# Mutations in a minibinder against a Parcubacteria nucleotidase

A tyrosine on a helix, with hydrophobic side chains and several arginines nearby, marked the binding site on this nucleotidase from the unclassified Parcubacteria group. All structures and binding outcomes here were computed, not measured.

Target sequence: MKHAPKKSNAFLWTKIGIDIDGVLIDFTDMKVRLAKRLGYCIRPHETHGVVLKKIMSRHNYEKLQRHIYGKATLALPPVAGAIKGFTYLSSRADVYVISRREAGRHYPRQWFAAHFHSFPQERIFFVGRDEYKERIAKRLGLEVFLDDRLSVLKGLPSVRQKFLLDPHSVFTKLPHGINRISSWPQFMRRVKRFL

Starting minibinder, 93 residues: DDDDDDEEDDEELRRLLRRLEELGEDGEDSDEAEEIYIEVQFLAVREGIPFNRDPMLFILKNFLEESGRSADSFTIEDLRRFAREYEEERARQ

In silico complex, binder last:
């Protein structure tokens, strides 16, 4: 019996959506430092917004938010493995970046340009609401989406392959159809075969 | 054919810019403005124009305030030219 040839690639993943904050930009160390200055001793695994909101008062959380989403963004490092992983994806697939950070978008745009020099600017969407992520994903025909927020991925019914970047297992239970990954290298191992 | 596709993109751009003009300065941060910006960006993706939302605001404001041309005369090639001019000005900074 003969096996099907390799060229039966009916399920190639050619259109990929990627979030920015928490996926490409690493806020962990800055959040730990800022929280400490505000009187909170937190660990890296407590820096995700879902957890941090429960630890900090609303006032102090908003103060931290205003700082990290301002000019301080420009000093933030990339997530480990993100430079190599994103660069590789961009050379093999149609990558689009979709970020909720419409307000104050100048800083993440500048950060992105500094770290991903040749990426086409028109493929970076900044939106004011998560609902626009699904609208864009559907219009572009995105097959894959990587985000660090479970609520966002649950709102992407048009995207078949949803990946949650969750290195600290902040989300204890995932709906069927959402794939947990702990790192960019793990994400790349899942995706490379389909490029 | 190809000429029809170019004219369709021009007309779509004009419709979007007319809607944006009608919102005025007070409407620029509205949900409707955001929808318009997103639709212009889809055109830029299709046409391979190195565009982001900031050049769109710059292009519209300059077109309406300085040139005397209306949105009705704006084309995809106008958008490409202004996106290029924006990139050149940014590189000088």
């Amino acid at each position: 019996m003969k096996h099907a040839p390799k060229k039966s690639n009916a399920f190639l993943w050619t259109k990929i959506g990627i979030d920015i904050d928490g996926v490409l930009i690493d806020f962990t160390d800055m959040k730990v430092r800022l929280a400490k200055r505000l009187g909170y001793c937190i660990r890296p695994h407590e820096t995700h917004g879902v957890v941090l909101k429960k630890i900090m008062s609303r006032h102090n959380y908003e103060k931290l938010q205003r700082h990290i989403y301002g000019k301080a963004t420009l000093a933030l490092p990339p997530v480990a493995g993100a430079i190599k992983g994103f660069t590789y994806l961009s050379s093999r697939a149609d990558v689009y970046v979709i970020s909720r950070r419409e307000a104050g978008r100048h800083y993440p745009r500048q950060w992105f340009a500094a770290h991903f020099h040749s990426f086409p600017q028109e493929r970076i969407f900044f939106v004011g609401r998560d609902e626009y992520k699904e609208r864009i994903a559907k219009r572009l025909g995105l097959e894959v989406f990587l985000d660090d927020r479970l609520s966002v991925l649950k709102g992407l019914p048009s995207v078949r392959q949803k990946f949650l970047l969750d290195p600290h297992s902040v989300f204890t239970k995932l709906p069927h159809g959402i794939n947990r990954i702990s790192s960019w290298p793990q994400f790349m191992r899942r995706v490379k075969r389909f490029l | 054919d190809d000429d029809d596709d170019d004219e369709e993109d021009d007309e779509e751009l004009r419709r979007l810019l007319r809607r944006l003009e009608e919102l005025g300065e007070d409407g620029e941060d509205s949900d409707e403005a955001e929808e318009i910006y997103i639709e212009v960006q889809f055109l830029a993706v299709r046409e391979g124009i190195p565009f982001n939302r900031d050049p769109m605001l710059f292009i519209l404001k300059n077109f309406l305030e300085e040139s005397g041309r209306s949105a009705d005369s704006f084309t995809i090639e106008d958008l490409r030219r202004f996106a290029r001019e924006y990139e050149e000005e940014r590189a000088r900074q």

Each candidate was compared with the parent sequence, the best design up to that point. Mutated residues belong to the binder, and their contact partners to the target.

## Ile38Glu, Glu39Leu and Arg90Pro

In binder helix 2, Ile38 packed against Tyr132 and Ile136, and Glu39 formed a salt bridge with Arg139; Arg90 grazed Gln121. These mutations produced much looser predicted binding, with no reliable pose. Burying a charge, losing a salt bridge and placing proline in helix 4 could each have contributed.

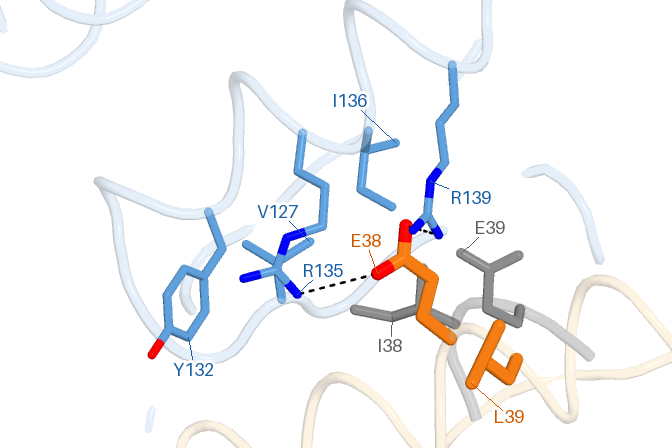
Ile38Glu and Glu39Leu near Tyr132, Ile136 and Arg139, with old side chains gray, new ones orange and target residues blue. In every panel, a dashed line is a polar contact in that particular model; the description keeps to bonds found in a majority of the models.

## Gln41Met, Phe51Leu and Arg53Met

Gln41 hydrogen-bonded to the backbone of Glu122 and Ile124, Phe51 brushed Gln121 and Glu122, and Arg53 lay against the like-charged Arg105. Modelled binding was severely impaired, and the pose was uncertain. Methionine cannot reproduce glutamine's hydrogen bonds, a plausible cause.

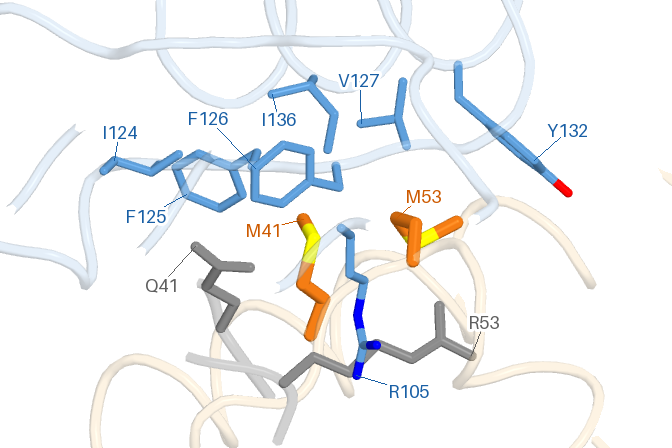
Gln41Met and Arg53Met near target Arg105, Ile124 and Phe125.

## Leu57Asp and Arg90His

Leu57, in helix 3, had no stable contact, and Arg90 only skimmed Gln121. The variant was predicted to be about as able to bind as the parent sequence, which was retained. Neither new residue engaged the target, suggesting that both positions were peripheral.

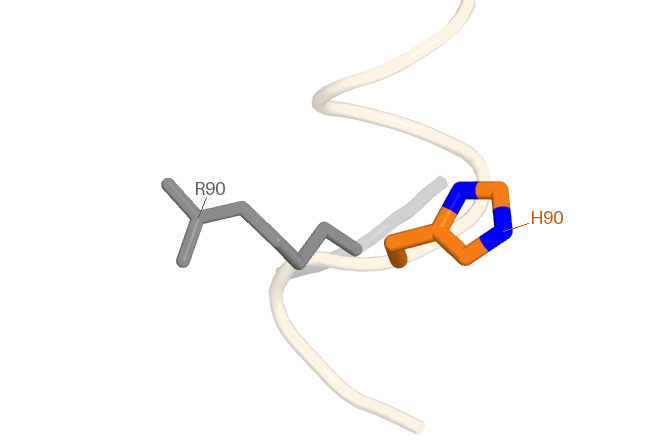
Arg90His, with the old binder overlaid on the new pose and no target residue nearby.

## Phe42Thr, Leu57Met and Glu87Arg

Phe42 rested on Phe125, Ile136, Arg139 and Leu140; Leu57 had no steady partner, and Glu87 grazed Gln121. The computed effect was strongly detrimental, leaving no dependable pose. Small, polar threonine probably could not cover this largely hydrophobic patch.

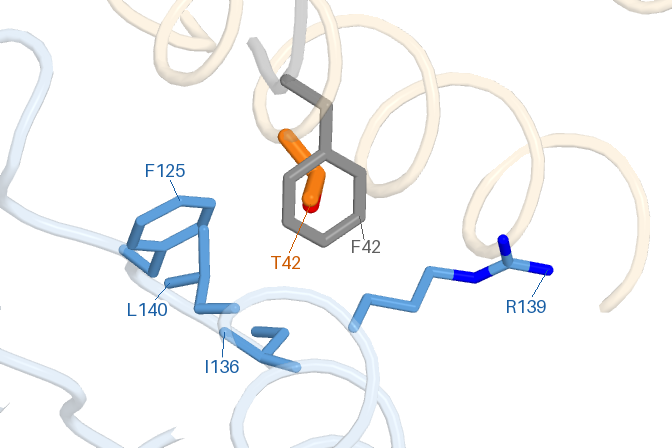
Phe42Thr near target Phe125, Ile136, Arg139 and Leu140.

## Ile38Phe and Glu39Asp

Ile38 sat against Tyr132 and Ile136, while Glu39 paired with Arg139. The candidate showed a large predicted loss in affinity and could not be placed reliably. The ring may have been too bulky, or aspartate too short to reach the arginine.

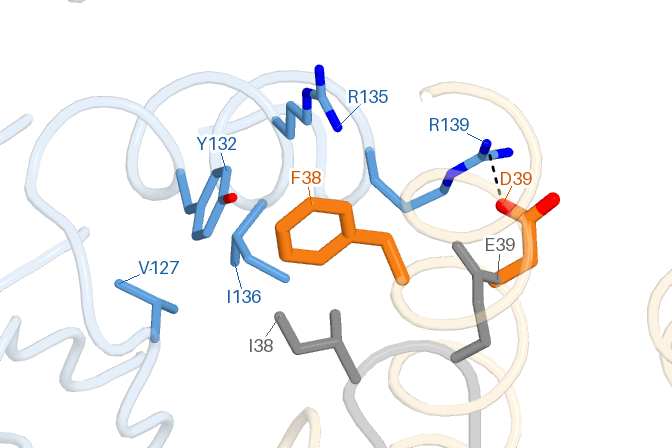
Ile38Phe and Glu39Asp near target Tyr132, Ile136 and Arg139.

## Phe42Leu, Leu43Ile and Asn52Tyr

Phe42 covered the patch around Phe125, and Leu43 had no stable contact. In the following loop, Asn52 touched Arg109 and hydrogen-bonded to Gln121. Stronger binding was predicted, and this candidate became the parent sequence.

Leu42 kept Phe125, Arg139 and Leu140 but not Ile136, Ile43 stayed uninvolved, and Tyr52 packed against Arg109 and Gln121. Leucine preserved hydrophobic cover, and an aromatic ring can lie favorably against arginine, but the contributions could not be separated.

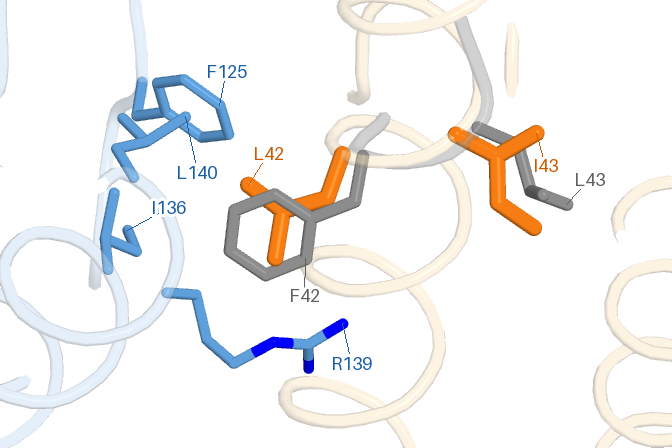
Phe42Leu and Leu43Ile near target Phe125, Arg139 and Leu140.

## Glu12Gln and Ile38Leu

Glu12, in helix 1, brushed Arg139, and Ile38 contacted Tyr132 and Ile136. The pair produced far looser computed binding. Gln12 remained marginal, while Leu38 kept both partners and added Val127; binder Glu35 lost its packing on Arg135. These contacts did not explain so large a drop, although isoleucine's branching may have mattered.

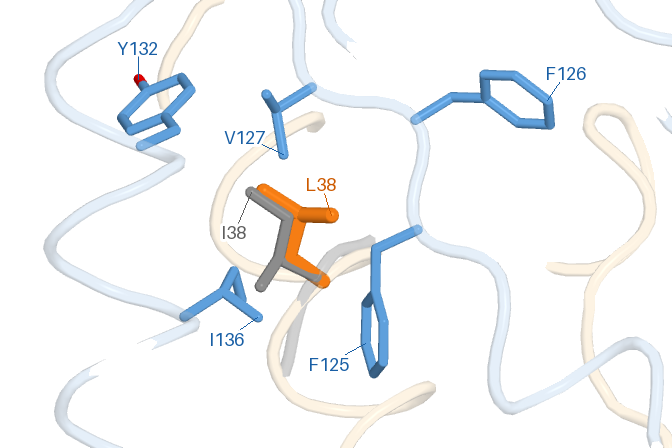
Ile38Leu near target Val127, Tyr132 and Ile136.

## Asp10Glu and Pro55Ile

Neither Asp10 in helix 1 nor Pro55 in helix 3 touched the target consistently. Modelled binding improved, and both mutations were carried forward. The new residues also made no steady contact, although binder Gln41 gained packing against Glu122. Any benefit was probably indirect, perhaps through a change in local helix geometry.

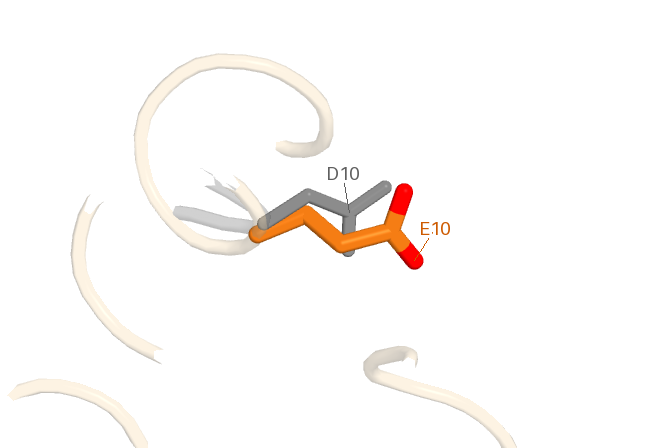
Asp10Glu, with no target residue close enough to be drawn.

## Glu35Arg and Glu39Lys

Glu35 packed on Tyr132 and formed a salt bridge with Arg135, while Glu39 bridged Arg135 and Arg139. The variant was predicted to be far less able to bind and had no reliable pose. Reversing both charges presumably turned attraction to these arginines into repulsion.

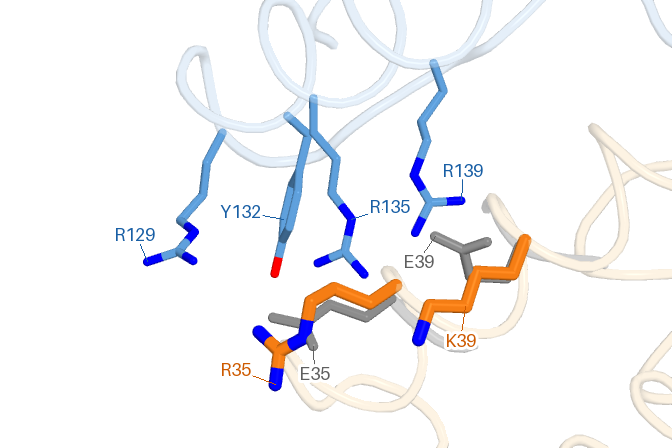
Glu35Arg and Glu39Lys overlaid on the earlier design's pose, near target Arg135 and Arg139.

## Glu35Leu, Ile38Thr and Ile49Lys

Glu35 engaged Tyr132 and Arg135, Ile38 now touched Val127, Tyr132 and Ile136, and loop residue Ile49 grazed Glu122. The predicted effect was highly detrimental. Leu35 touched Arg135 without a salt bridge, Thr38 kept only Ile136, and Lys49 stayed marginal. Lost charge pairing and packing around Tyr132 probably outweighed new contacts elsewhere.

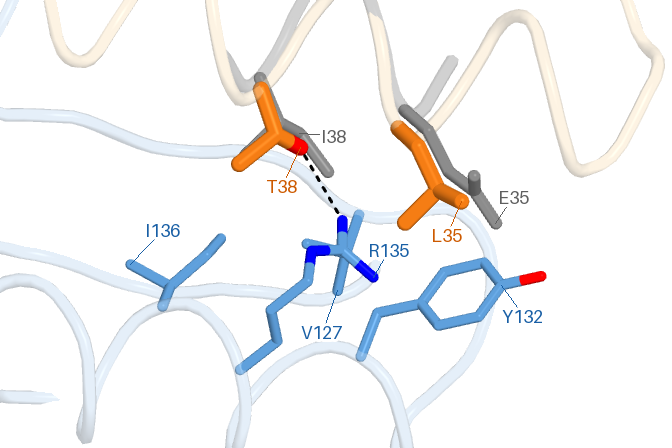
Ile38Thr and Glu35Leu near target Tyr132, Arg135 and Ile136.

## Asp1Ser, Gly48Asn and Arg84Glu

Asp1 and Arg84 had no steady partners, and Gly48, in a loop, skimmed Glu122. Computed affinity was about level with the parent sequence, which was kept. The new residues were equally peripheral, and shifts elsewhere apparently balanced out: binder Asp54 gained a salt bridge to Arg105 as binder Glu34 lost one.

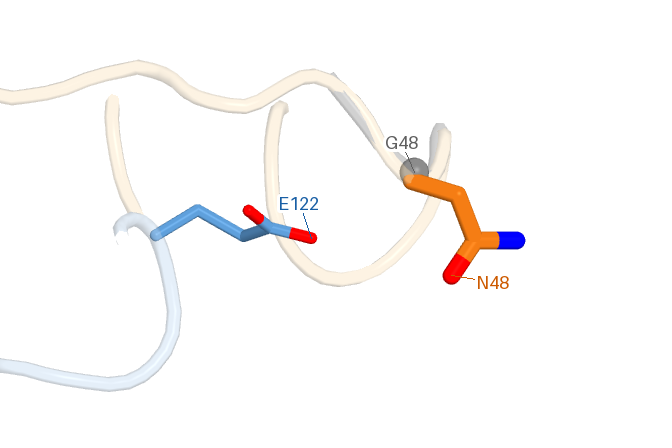
Gly48Asn beside target Glu122.

## Glu34Ala, Ile38Val and Tyr52Asp

Glu34 paired with Arg105, hydrogen-bonded to the Gly128 backbone and packed on Tyr132. Ile38 lay against Val127, Tyr132 and Ile136, and Tyr52 against Arg109 and Gln121. Much weaker binding was predicted.

Ala34 retained only Tyr132, and Val38 only Ile136. Asp52 formed a salt bridge with Arg109 but lost Gln121. The smaller side chains probably left the site underfilled.

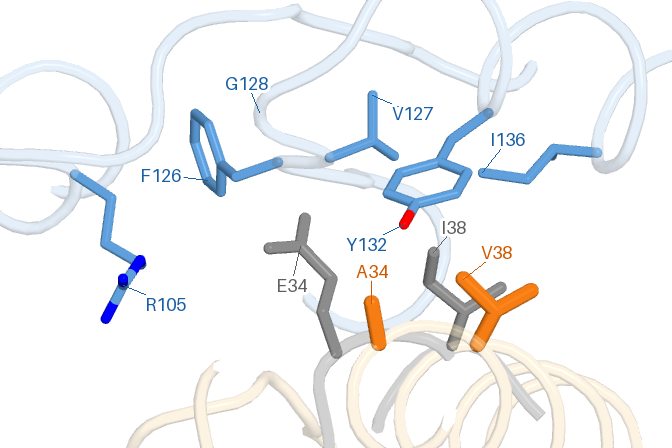
Glu34Ala and Ile38Val near target Arg105, Gly128, Tyr132 and Ile136.

## Ile38Phe and Pro50Gln

Ile38 nestled among Val127, Tyr132 and Ile136, whereas loop residue Pro50 merely brushed Glu122. The mutations produced much looser predicted binding and an uncertain pose. This repeat with phenylalanine suggested crowding at position 38, although a more flexible loop could also have contributed.

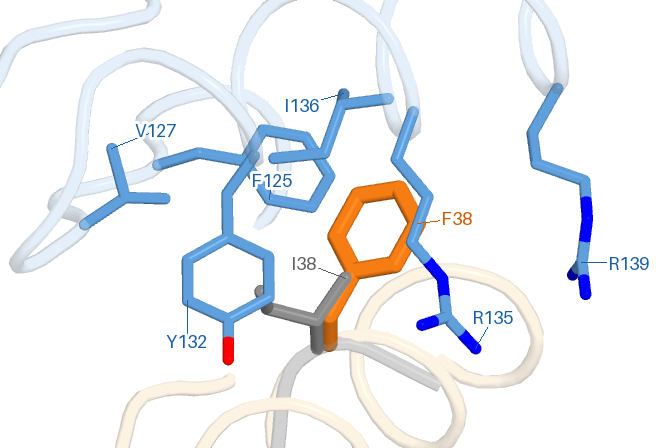
Ile38Phe overlaid on the earlier design's pose, near target Val127, Tyr132 and Ile136.

## Glu34Ser, Gln41Lys and Ala44Arg

Glu34 engaged Arg105, Gly128 and Tyr132, Gln41 bonded to the backbone of Glu122 and Ile124, and Ala44 grazed Glu122. Modelled binding was greatly impaired, with no dependable pose. The mutations probably disrupted backbone hydrogen bonds while adding positive charge against an arginine-rich surface.

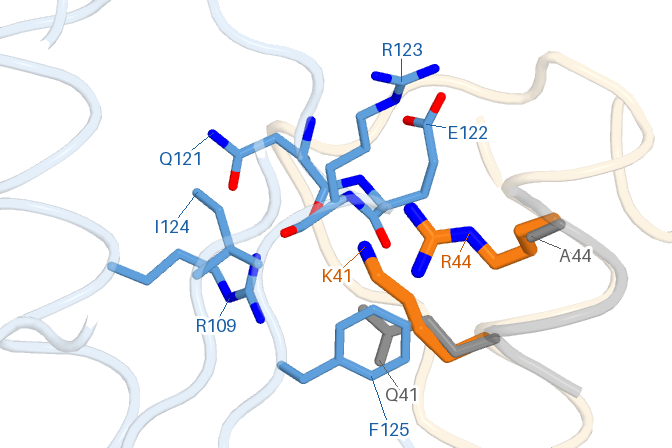
Gln41Lys and Ala44Arg overlaid on the earlier design's pose, near target Glu122, Ile124 and Phe125.

## Glu34Lys, Ala44Ile and Tyr52Glu

Glu34 linked Arg105, Gly128 and Tyr132, Ala44 skimmed Glu122, and Tyr52 rested on Arg109 and Gln121. The variant was predicted to be much less able to bind.

Lys34 exchanged its partners for a salt bridge with Glu102, Ile44 packed on Glu122, and Glu52 kept the tyrosine's partners while adding a salt bridge to Arg109. The new charge pairs apparently could not make up for the loss of Glu34 or the aromatic ring.

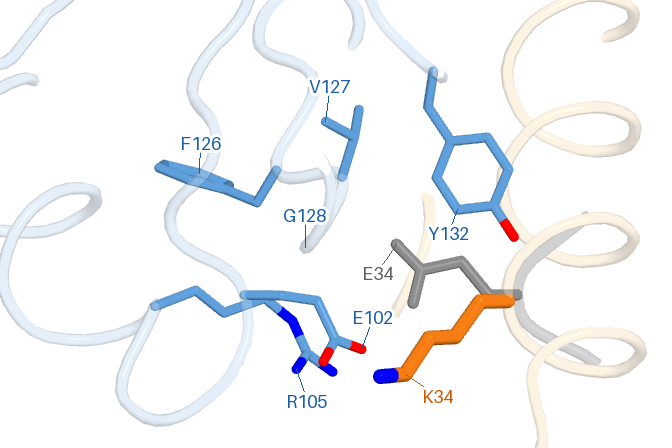
Glu34Lys near target Glu102, Arg105, Gly128 and Tyr132.

## Gln41Ser and Tyr52Leu

Gln41 bonded to the target backbone beside Phe125, and Tyr52 contacted Arg109 and Gln121. The computed effect was strongly detrimental, and no pose was reliable. Serine was probably too short to reach the backbone, and leucine lacked a flat face to offer Arg109.

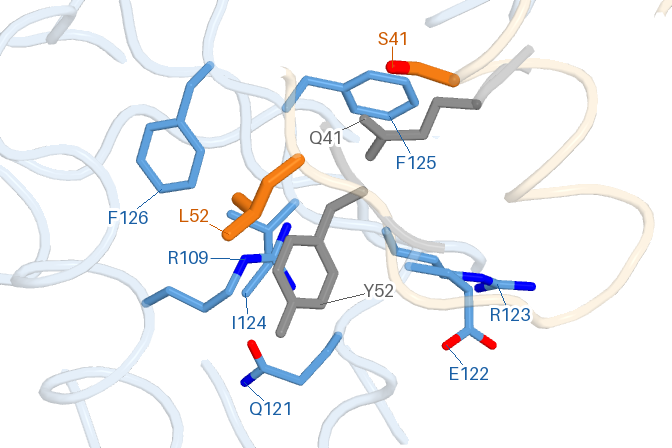
Gln41Ser and Tyr52Leu near target Arg109, Gln121, Glu122 and Ile124.

## Asp31Glu, Ile38Glu and Gln41Leu

Asp31 hydrogen-bonded through its backbone to Tyr132, Ile38 packed beside that ring, and Gln41 bonded to Glu122 and Ile124. Predicted affinity fell steeply, and the binder could not be placed with confidence. Charge in a hydrophobic spot and a nonpolar side chain facing polar backbone were the likely causes.

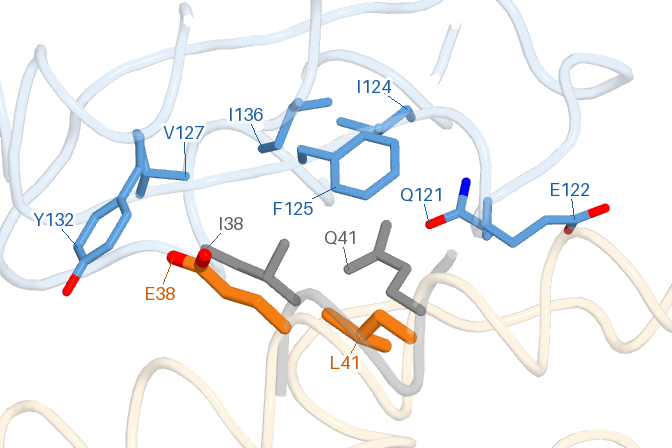
Gln41Leu and Ile38Glu overlaid on the earlier design's pose, near target Glu122, Ile124, Tyr132 and Ile136.

## Glu34Arg, Glu35Arg and Phe51Trp

Glu34 and Glu35 formed salt bridges with Arg105 and Arg135, respectively, while Phe51 brushed Gln121 and Glu122. Far weaker binding was predicted. Both bridges disappeared: Arg34 approached the like-charged Arg129, and Arg35 kept only Tyr132. Trp51 remained marginal, so charge reversal was the probable cause.

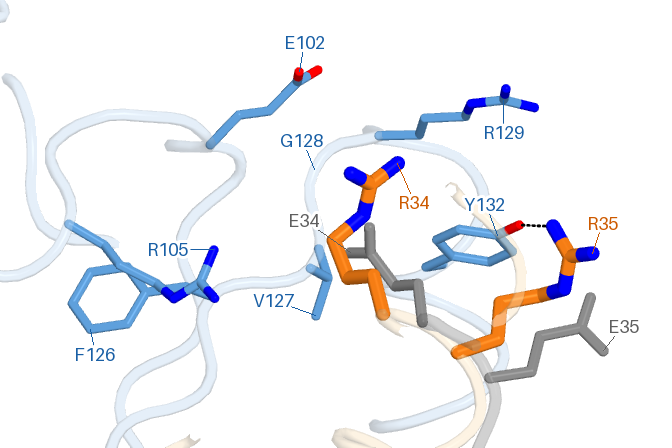
Glu34Arg and Glu35Arg near target Arg105, Arg129 and Tyr132.

## What the predictions favored

The best design carried Asp10Glu, Phe42Leu, Leu43Ile, Asn52Tyr and Pro55Ile. It was predicted to bind far better than the starting minibinder, with a confidently modelled interface.

Final sequence: DDDDDDEEDEEELRRLLRRLEELGEDGEDSDEAEEIYIEVQLIAVREGIPFYRDIMLFILKNFLEESGRSADSFTIEDLRRFAREYEEERARQ

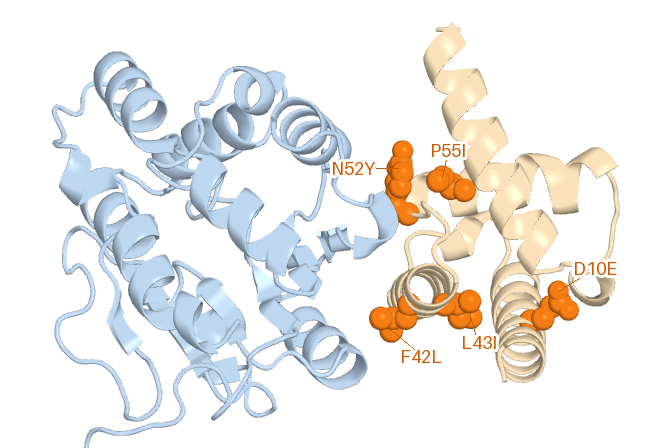
The final complex, with the target pale blue, the binder pale orange and side chains differing from the start as orange spheres.

Binder helix 2 carried most of the interface. The predictions favored isoleucine at position 38 against target Val127, Tyr132 and Ile136, and hydrophobic residues at 42 and 45, here leucine and valine, over target Phe125. They favored glutamine at 41 for hydrogen bonds to the target backbone, and glutamates at 34, 35 and 39 facing target Arg105, Arg135 and Arg139. Tyrosine at 52 appeared to suit target Arg109 and Gln121.

No mutation was tested alone, so these preferences were inferences. The changes to avoid were those consistently accompanied by large predicted losses: removing or reversing the glutamate charges, replacing Gln41, and substituting Ile38, even with leucine or valine.